The target is the Fnip repeat-containing protein from Moumouvirus.

Target sequence: MDFNDEKIKCISLDMDDNFNLPLQGIIMPNFERIKFGKNFNQPIGGCIPDSVREIIFGDRFNQSIENAIPNGVTKLIFGEDFNQPIKNFIPESVTFLEFGNNFNQPIENAIPDNVTYLVFGKNFKQSIRGNLPENLSYFSIRK

Starting binder: MRRRRRIIIFELILDKEEAEVALLEGSEEVQEFYQKMVEEARKNPDAEFTLEIFYDPEEDIVLLRATMEERRRRR

Computed backbone of the complex, before any changes:
């Protein structure tokens, strides 16, 4: 099946909140946006097509993002439970980056320079001095 | 005076065990589902697709729903 050869304009993949099956080996169309459901928590390395520009993870996702976030992603939102290392895994294309409440990993040399919107959740306790991008338009640590 | 947008919906229903095999291995049923989407897209090259994946825990099924929507707002 040559789904990707047809120049089909695929906009989004939306997973409902109960979906939690493995994605490895799944043939996916060239989506621009993926919204994972609340309960999705499966490994995703190599599963997300290079066409994707926006990723929204659900509350339970807490898997490694090594080799998972394609170059070209501009909007990346993590859910409540995500607390995995991020250094070298967030592409330079990202401009909108939001973490959930459980994220508390070091961010030294980890946040790409093009990020202009950056949010951490309420349990983030790492040092931010010298670690934030120069061109932020919005920065918050939720309470 | 309302303009009608053409919306075409394709669905594929799998039980959970079938879904695990079919989604991971690219089963003939899933390939045929995507082929139907491709055939409709050839008829409507400006069409936009949304794919939804649902799990219904009461029926223990996975539903794939592809919605094709003709004619988008001008940018």
């Amino acid at each position: 099946m040559d789904f990707n050869d047809e120049k089909i304009k695929c906009i989004s993949l939306d997973m409902d909140d109960n979906f939690n099956l493995p994605l490895q080996g799944i043939i996916m169309p060239n989506f621009e946006r993926i919204k994972f459901g609340k309960n999705f928590n499966q490994p995703i390395g190599g599963c997300i097509p290079d066409s994707v520009r926006e990723i929204i993870f659900g509350d339970r996702f807490n898997q490694s993002i090594e080799n998972a976030i394609p170059n070209g992603v501009t909007k990346l939102i993590f859910g409540e439970d995500f607390n995995q290392p991020i250094k070298n895994f967030i592409p330079e294309s990202v401009t909108f980056l939001e973490f959930g409440n459980n994220f508390n990993q070091p961010i030294e040399n980890a946040i790409p320079d093009n990020v202009t919107y950056l949010v951490f959740g309420k349990n983030f306790k790492q040092s931010i001095r010298g670690n934030l991008p120069e061109n932020l338009s919005y920065f918050s640590i939720r309470k | 005076m309302r303009r009608r947008r053409r919306i075409i919906i394709f669905e594929l229903i799998l039980d959970k065990e079938e879904a695990e095999v079919a989604l991971l291995e690219g089963s003939e049923e899933v390939q045929e589902f995507y082929q139907k989407m491709v055939e409709e897209a050839r008829k409507n090259p400006d069409a936009e697709f949304t794919l939804e994946i649902f799990y219904d825990p009461e029926e223990d099924i996975v539903l794939l729903r592809a919605t094709m929507e003709e004619r988008r707002r001008r940018r």

All structures and binding effects here are a prediction model's presumably reasonable estimates, not measurements.

## Mutant 1

Per the predictions, p.Leu24Lys with p.Glu52Gln appears neutral for binding, so the starting design remains the current lead. In helix 1, Leu24 only grazes the target, while Lys24 forms a backbone hydrogen bond with target Gln24. Position 52, in strand 2, stays marginal beside target Asp14, and binder Pro57 loses contact with target Asn18.

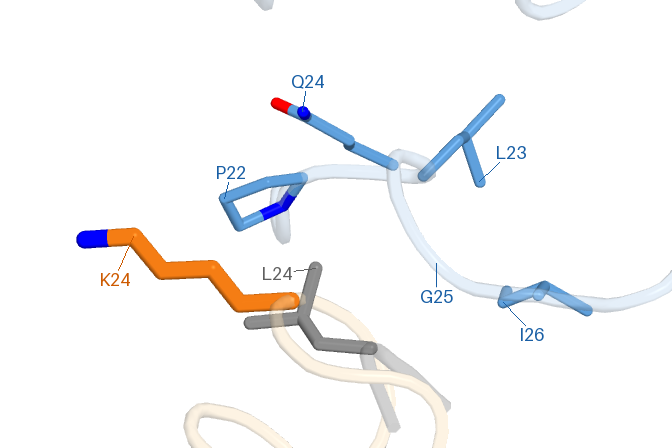
Substitution p.Leu24Lys near target Pro22 to Ile26, with the old side chain gray, the new one orange and target residues blue. In every panel, a dashed line is a polar contact in that particular model; the discussion ignores those that don't recur across predictions.

## Mutant 2

The p.Leu23Asn and p.Glu52Asp pair is predicted to be neutral for binding and is not kept. In helix 1, Asn23 gives up leucine's packing on target Ile26, while Asp52 puts a like charge near target Asp14. New contacts, binder Pro45 on target Lys7 and binder Val62 on target Phe19, may compensate.

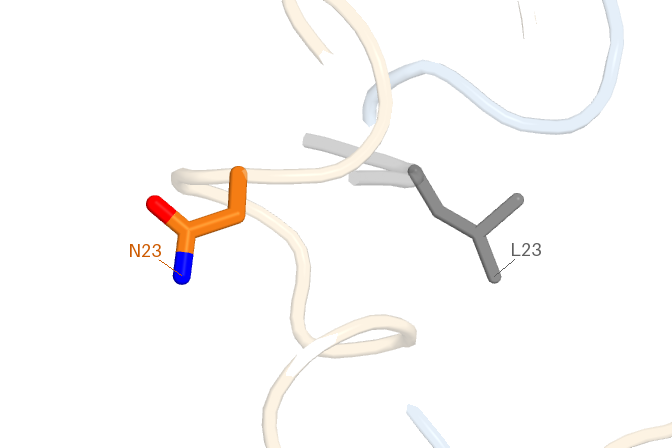
Substitution p.Leu23Asn, with the old binder laid onto the new pose.

## Mutant 3

The modelled outcome of p.Gln35Met with p.Val38Ile is essentially unchanged engagement, and the current lead stands. In helix 2, Met35 loses glutamine's contact with target Met1. Ile38 keeps valine's contact with target Ile8 but not with Phe3 or Glu6, suggesting that these N-terminal contacts contribute little.

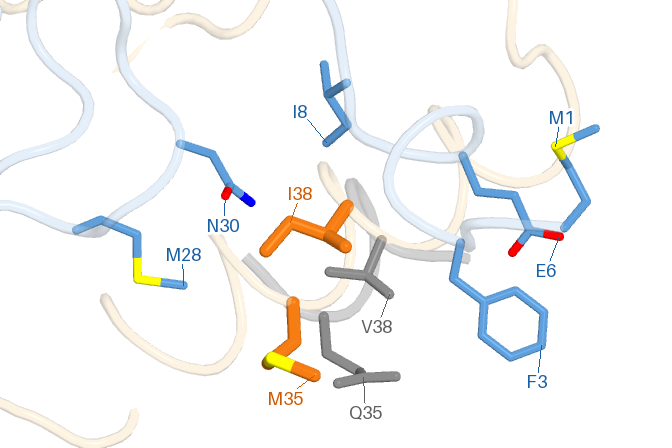
Substitutions p.Val38Ile and p.Gln35Met with target Met1, Phe3, Glu6 and Ile8.

## Mutant 4

Together, p.Lys16Met and p.Ala47Phe leave a predicted binder about as good as before, and neither is kept. In helix 1, Met16 rests on target Leu21 as lysine does. In strand 2, Phe47 only skims target Lys9, like the much smaller alanine.

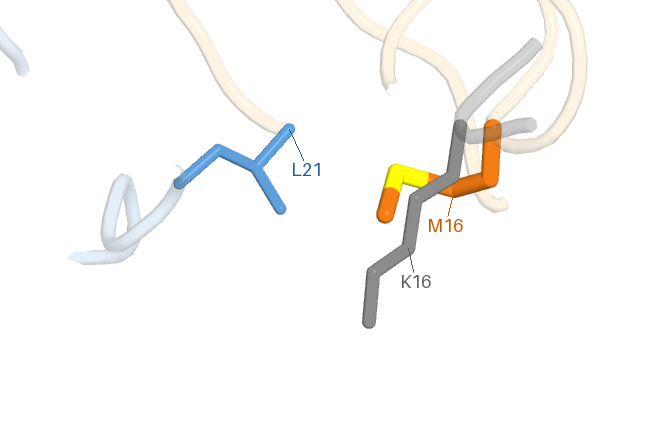
Substitution p.Lys16Met beside target Leu21.

## Mutant 5

Computationally, the binder carrying p.Tyr34Leu and p.Ala41Met binds far more favorably and becomes the current lead. In helix 2, Leu34 keeps tyrosine's contact with target Pro29 but releases Phe3, while Met41 adds target Cys10 to alanine's contact with Ile8.

Helix 1 contacts change too: binder Lys16 leaves target Leu21, while binder Leu23 packs there and gains backbone hydrogen bonds with target Gln24 and Gly25. The gain may reflect better seating of both helices, though neither substitution can take sole credit.

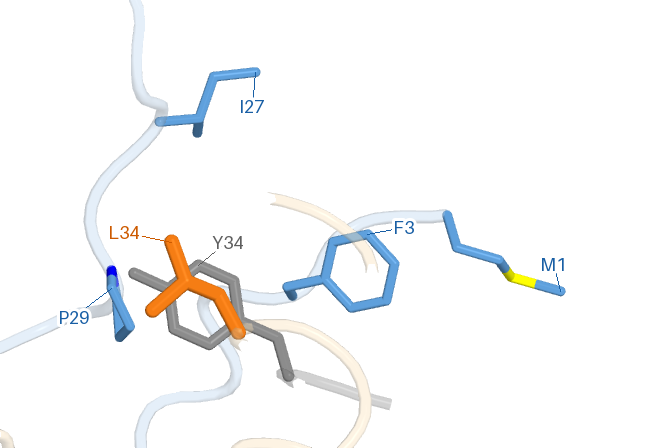
Substitution p.Tyr34Leu with target Met1, Phe3, Ile27 and Pro29.

## Mutant 6

For p.Leu23Val with p.Gly26Tyr, predicted binding is far lower, and the pair is dropped. Leu23 packs against target Phe19, Leu21 and Ile26 and bonds to that loop's backbone, whereas Val23 merely brushes target Met28. In the binder loop, Tyr26 lies against the same methionine, where glycine skims target Gly25. Binder Leu24 and Gln31 also lose hydrogen bonds, so the shorter valine, the bulky tyrosine or both seem to displace this region.

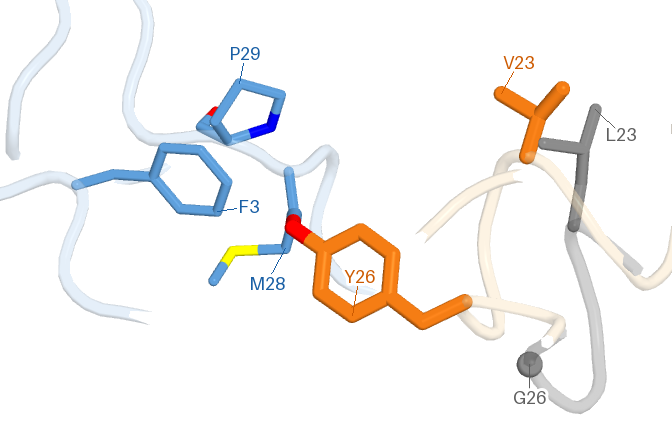
Substitutions p.Leu23Val and p.Gly26Tyr with target Phe3, Met28 and Pro29, the old binder laid onto the new pose.

## Mutant 7

Per the predictions, p.Glu20Ala with p.Ile53Pro appears to compromise binding severely and is rejected. In the current lead, Glu20 of helix 1 rests on target Leu21. Ile53 of strand 2 packs against target Leu13 and Phe19, with backbone hydrogen bonds to Asp14 and Asp16. The mutant cannot be placed reliably, so its contacts cannot show which substitution is responsible.

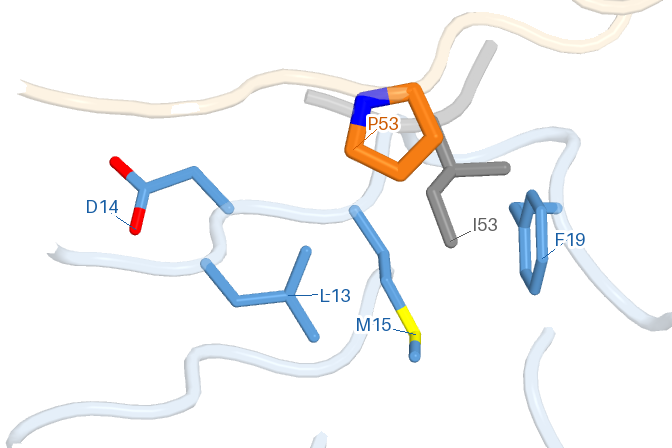
Substitution p.Ile53Pro with target Leu13, Asp14, Met15 and Phe19.

## Mutant 8

The p.Ile53Pro and p.Phe54Met pair helps predicted binding, making this the current lead. Proline has no amide hydrogen and loses the backbone bond to target Asp14, but it keeps the bond to Asp16 and adds Met15 to its packing on Leu13 and Phe19. Met54 rests on target Asp16 as phenylalanine does.

A better fit to this hydrophobic patch may outweigh the missing bond and some lost packing by binder Thr50, Leu51 and Tyr55. Since proline is tolerated here, p.Glu20Ala becomes the likelier cause of mutant 7's loss, alone or in combination.

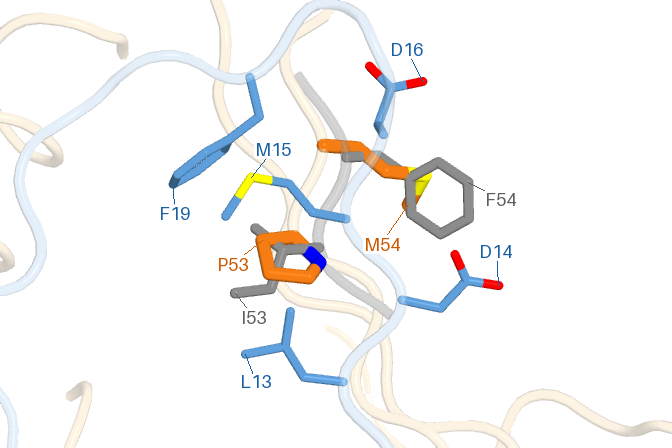
Substitutions p.Ile53Pro and p.Phe54Met with target Leu13 to Asp16 and Phe19.

## Mutant 9

The modelled outcome of p.Phe49Gln with p.Pro57Tyr is a loss of engagement, so neither is kept. In strand 2, Gln49 retains the backbone bond to target Ser12 and adds one to Cys10. Loop residue Tyr57 packs on target Asn18, which proline hardly reaches. These gains do not explain the result, though binder Met37's departure from target Ile11 may contribute.

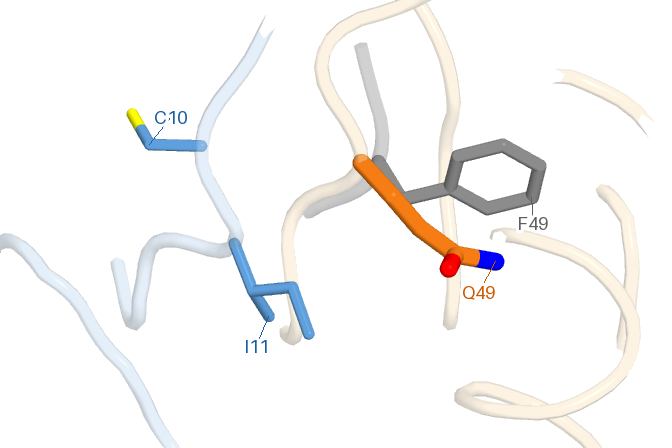
Substitution p.Phe49Gln beside target Cys10 and Ile11.

## Mutant 10

Together, p.Gln31Glu and p.Tyr55Arg leave a far weaker predicted binder, which is discarded. In the current lead, Gln31 of helix 2 packs on target Ile27 and hydrogen-bonds to its backbone, while Tyr55 of strand 2 bonds through its backbone to target Asp16 and rests on Asn18. Glutamate cannot donate glutamine's hydrogen bond, but with no dependable pose for the mutant, that explanation is tentative.

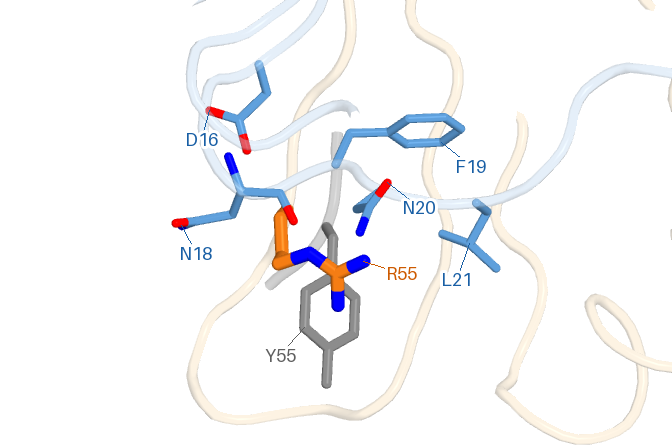
Substitution p.Tyr55Arg with target Asp16, Asn18 and Phe19, the mutant laid onto the earlier design's pose.

## Mutant 11

Computationally, the binder carrying p.Leu24Met and p.Val30Ala binds less favorably than the current lead, which stands. Met24 preserves leucine's packing on target Pro22 and backbone bond with Gly25. In helix 2, Ala30 loses only valine's faint contact with target Ile26. The contacts offer no clear explanation.

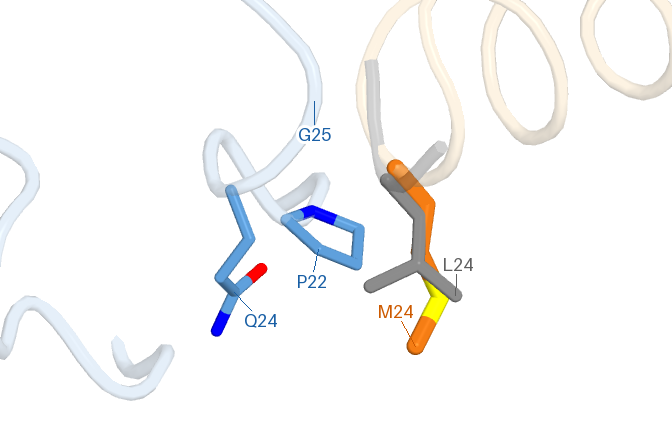
Substitution p.Leu24Met with target Pro22, Gln24 and Gly25.

## Mutant 12

For p.Phe49Tyr with p.Glu52Pro, predicted binding is far lower, and both are dropped. In the current lead, Phe49 pairs its backbone with target Ser12 and Glu52 grazes target Asp14, but the mutant finds no convincing pose. Proline may distort the pairing strand at this position, or tyrosine's hydroxyl may fit poorly.

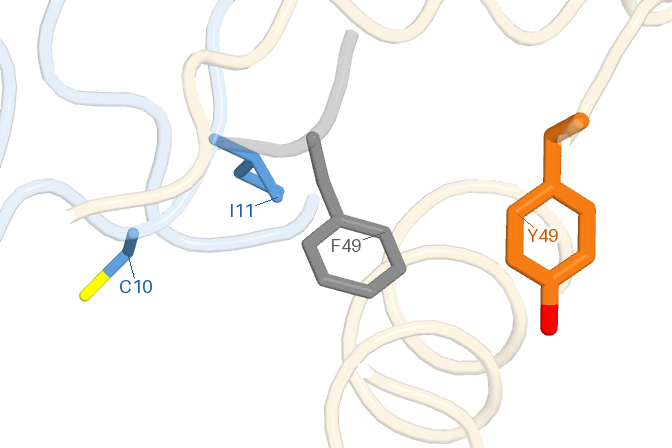
Substitution p.Phe49Tyr with target Cys10 and Ile11, the mutant laid onto the earlier design's pose.

## Mutant 13

Per the predictions, p.Pro53Ile with p.Met54Tyr appears to compromise binding, so Pro53 and Met54 stay. Ile53 regains the backbone bond to target Asp14 but loses Met15, while Tyr54 keeps methionine's contact with target Asp16. As in mutant 8, the packing may matter more than the bond, although position 54 changes both times.

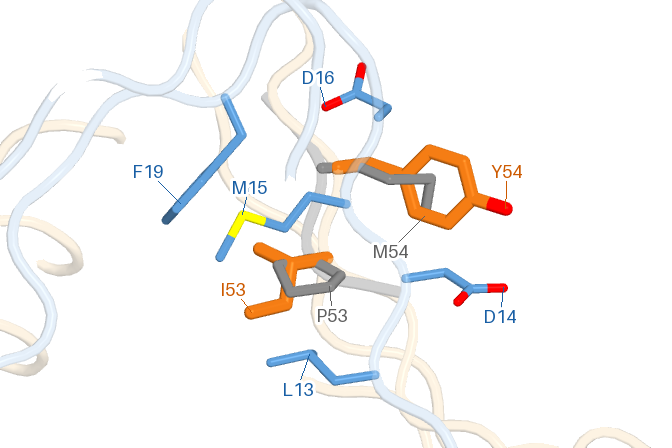
Substitutions p.Pro53Ile and p.Met54Tyr with target Leu13 to Asp16 and Phe19.

## Mutant 14

The p.Gly26Ala and p.Arg74Glu pair hurts predicted binding and is not kept. Ala26 meets target Gly25 more closely than glycine does, but binder Gln31 loses its hydrogen bond and packing with target Ile27. Position 74, in the binder's tail, makes no lasting contact either way. The loop may need glycine's flexibility, though the charge reversal could also matter.

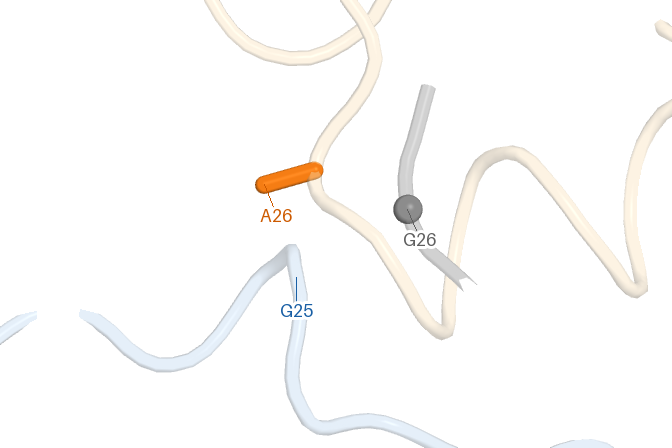
Substitution p.Gly26Ala beside target Gly25.

## Mutant 15

The modelled outcome of p.Leu34Phe with p.Met41Ala is about the same engagement, and the current lead stands. Phe34 adds target Ile26 and Ile27 to leucine's contact with Pro29, and Ala41 touches target Ile11 as Met41 now does. Methionine thus seems dispensable, at least alongside Phe34. This hints that mutant 5 benefits from removing tyrosine's hydroxyl from a hydrophobic site.

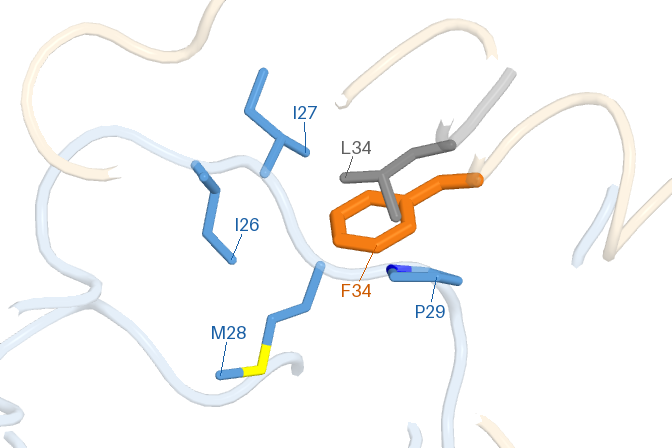
Substitution p.Leu34Phe with target Ile26 to Pro29.

## Mutant 16

Together, p.Glu25Asn and p.Tyr55Val leave a weaker predicted binder, which is set aside. Position 25, in helix 1, only skims target Gly25 either way. Val55 keeps tyrosine's interactions with target Asp16 and Asn18 and adds Phe19. These contacts do not explain the loss, but binder Gln31 again loses its hydrogen bond to target Ile27.

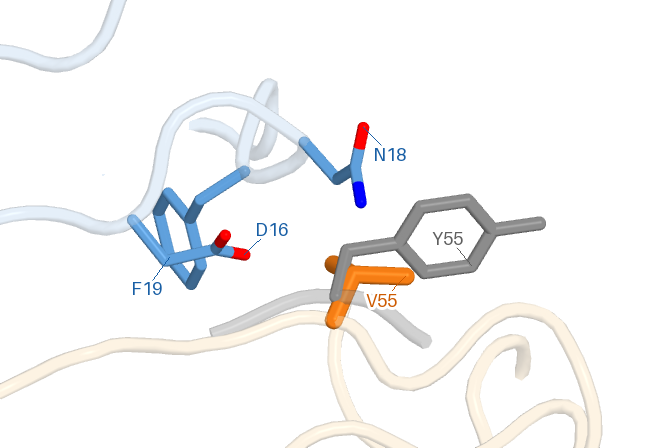
Substitution p.Tyr55Val with target Asp16, Asn18 and Phe19.

## Mutant 17

Computationally, the binder carrying p.Leu51Met and p.Tyr55Arg binds less favorably and is not adopted. In strand 2, Met51 keeps leucine's backbone bonds to target Ser12 and Asp14 and packing on Phe31, adding Ile26 and Met28. The cost may come from Arg55 losing the bond to target Asp16, or binder Gln31 leaving target Ile27. Arg55 permits a pose here, suggesting that p.Gln31Glu contributes to mutant 10's larger loss.

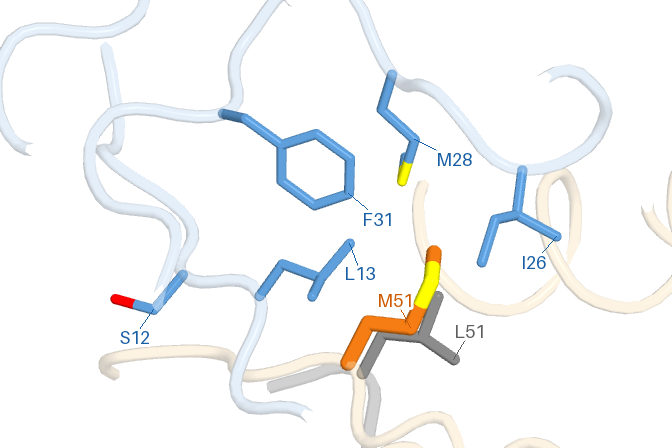
Substitution p.Leu51Met with target Ser12, Leu13, Ile26, Met28 and Phe31.

## The final design and what the target favors

The best design is mutant 8, which carries p.Tyr34Leu, p.Ala41Met, p.Ile53Pro and p.Phe54Met. It is predicted to bind far better than the start, with a confidently modelled interface.

Final binder: MRRRRRIIIFELILDKEEAEVALLEGSEEVQEFLQKMVEEMRKNPDAEFTLEPMYDPEEDIVLLRATMEERRRRR

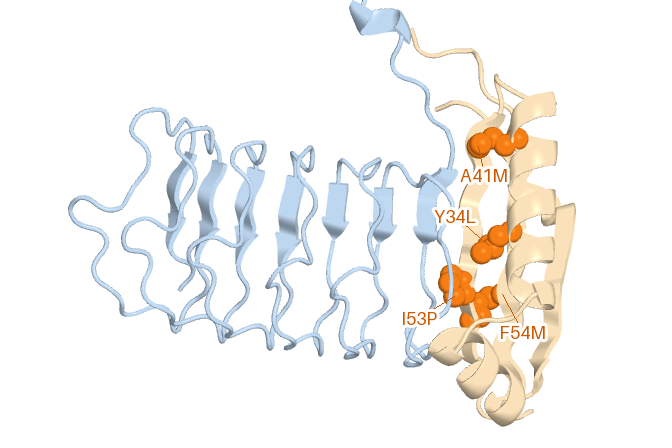
The final complex, with the target pale blue, the binder pale orange and side chains that differ from the start as orange spheres.

The predictions favor a binder strand whose backbone pairs with target Ser12, Asp14 and Asp16 through positions 49, 51 and 53. Hydrophobic side chains support it: binder Leu51 on target Phe31, and binder Pro53, favored together with Met54, on target Leu13, Met15 and Phe19.

In helix 1, they favor leucines at 23 and 24 against the target loop from Phe19 to Ile26, and probably Glu20 on target Leu21. In helix 2, they favor a hydrogen-bond donor at 31 for the backbone of target Ile27, leucine or phenylalanine at 34 on target Pro29, and nonpolar residues at 37 and 41 on target Ile11.

Because every substitution comes paired, the cautions are inferences. The predictions argue against tyrosine at binder position 34, proline at 52, added polarity at 49, and replacing binder Gly26, Gln31 or Tyr55. Extra contacts alone do not reliably improve predicted binding, especially when binder Gln31 loses its hydrogen bond.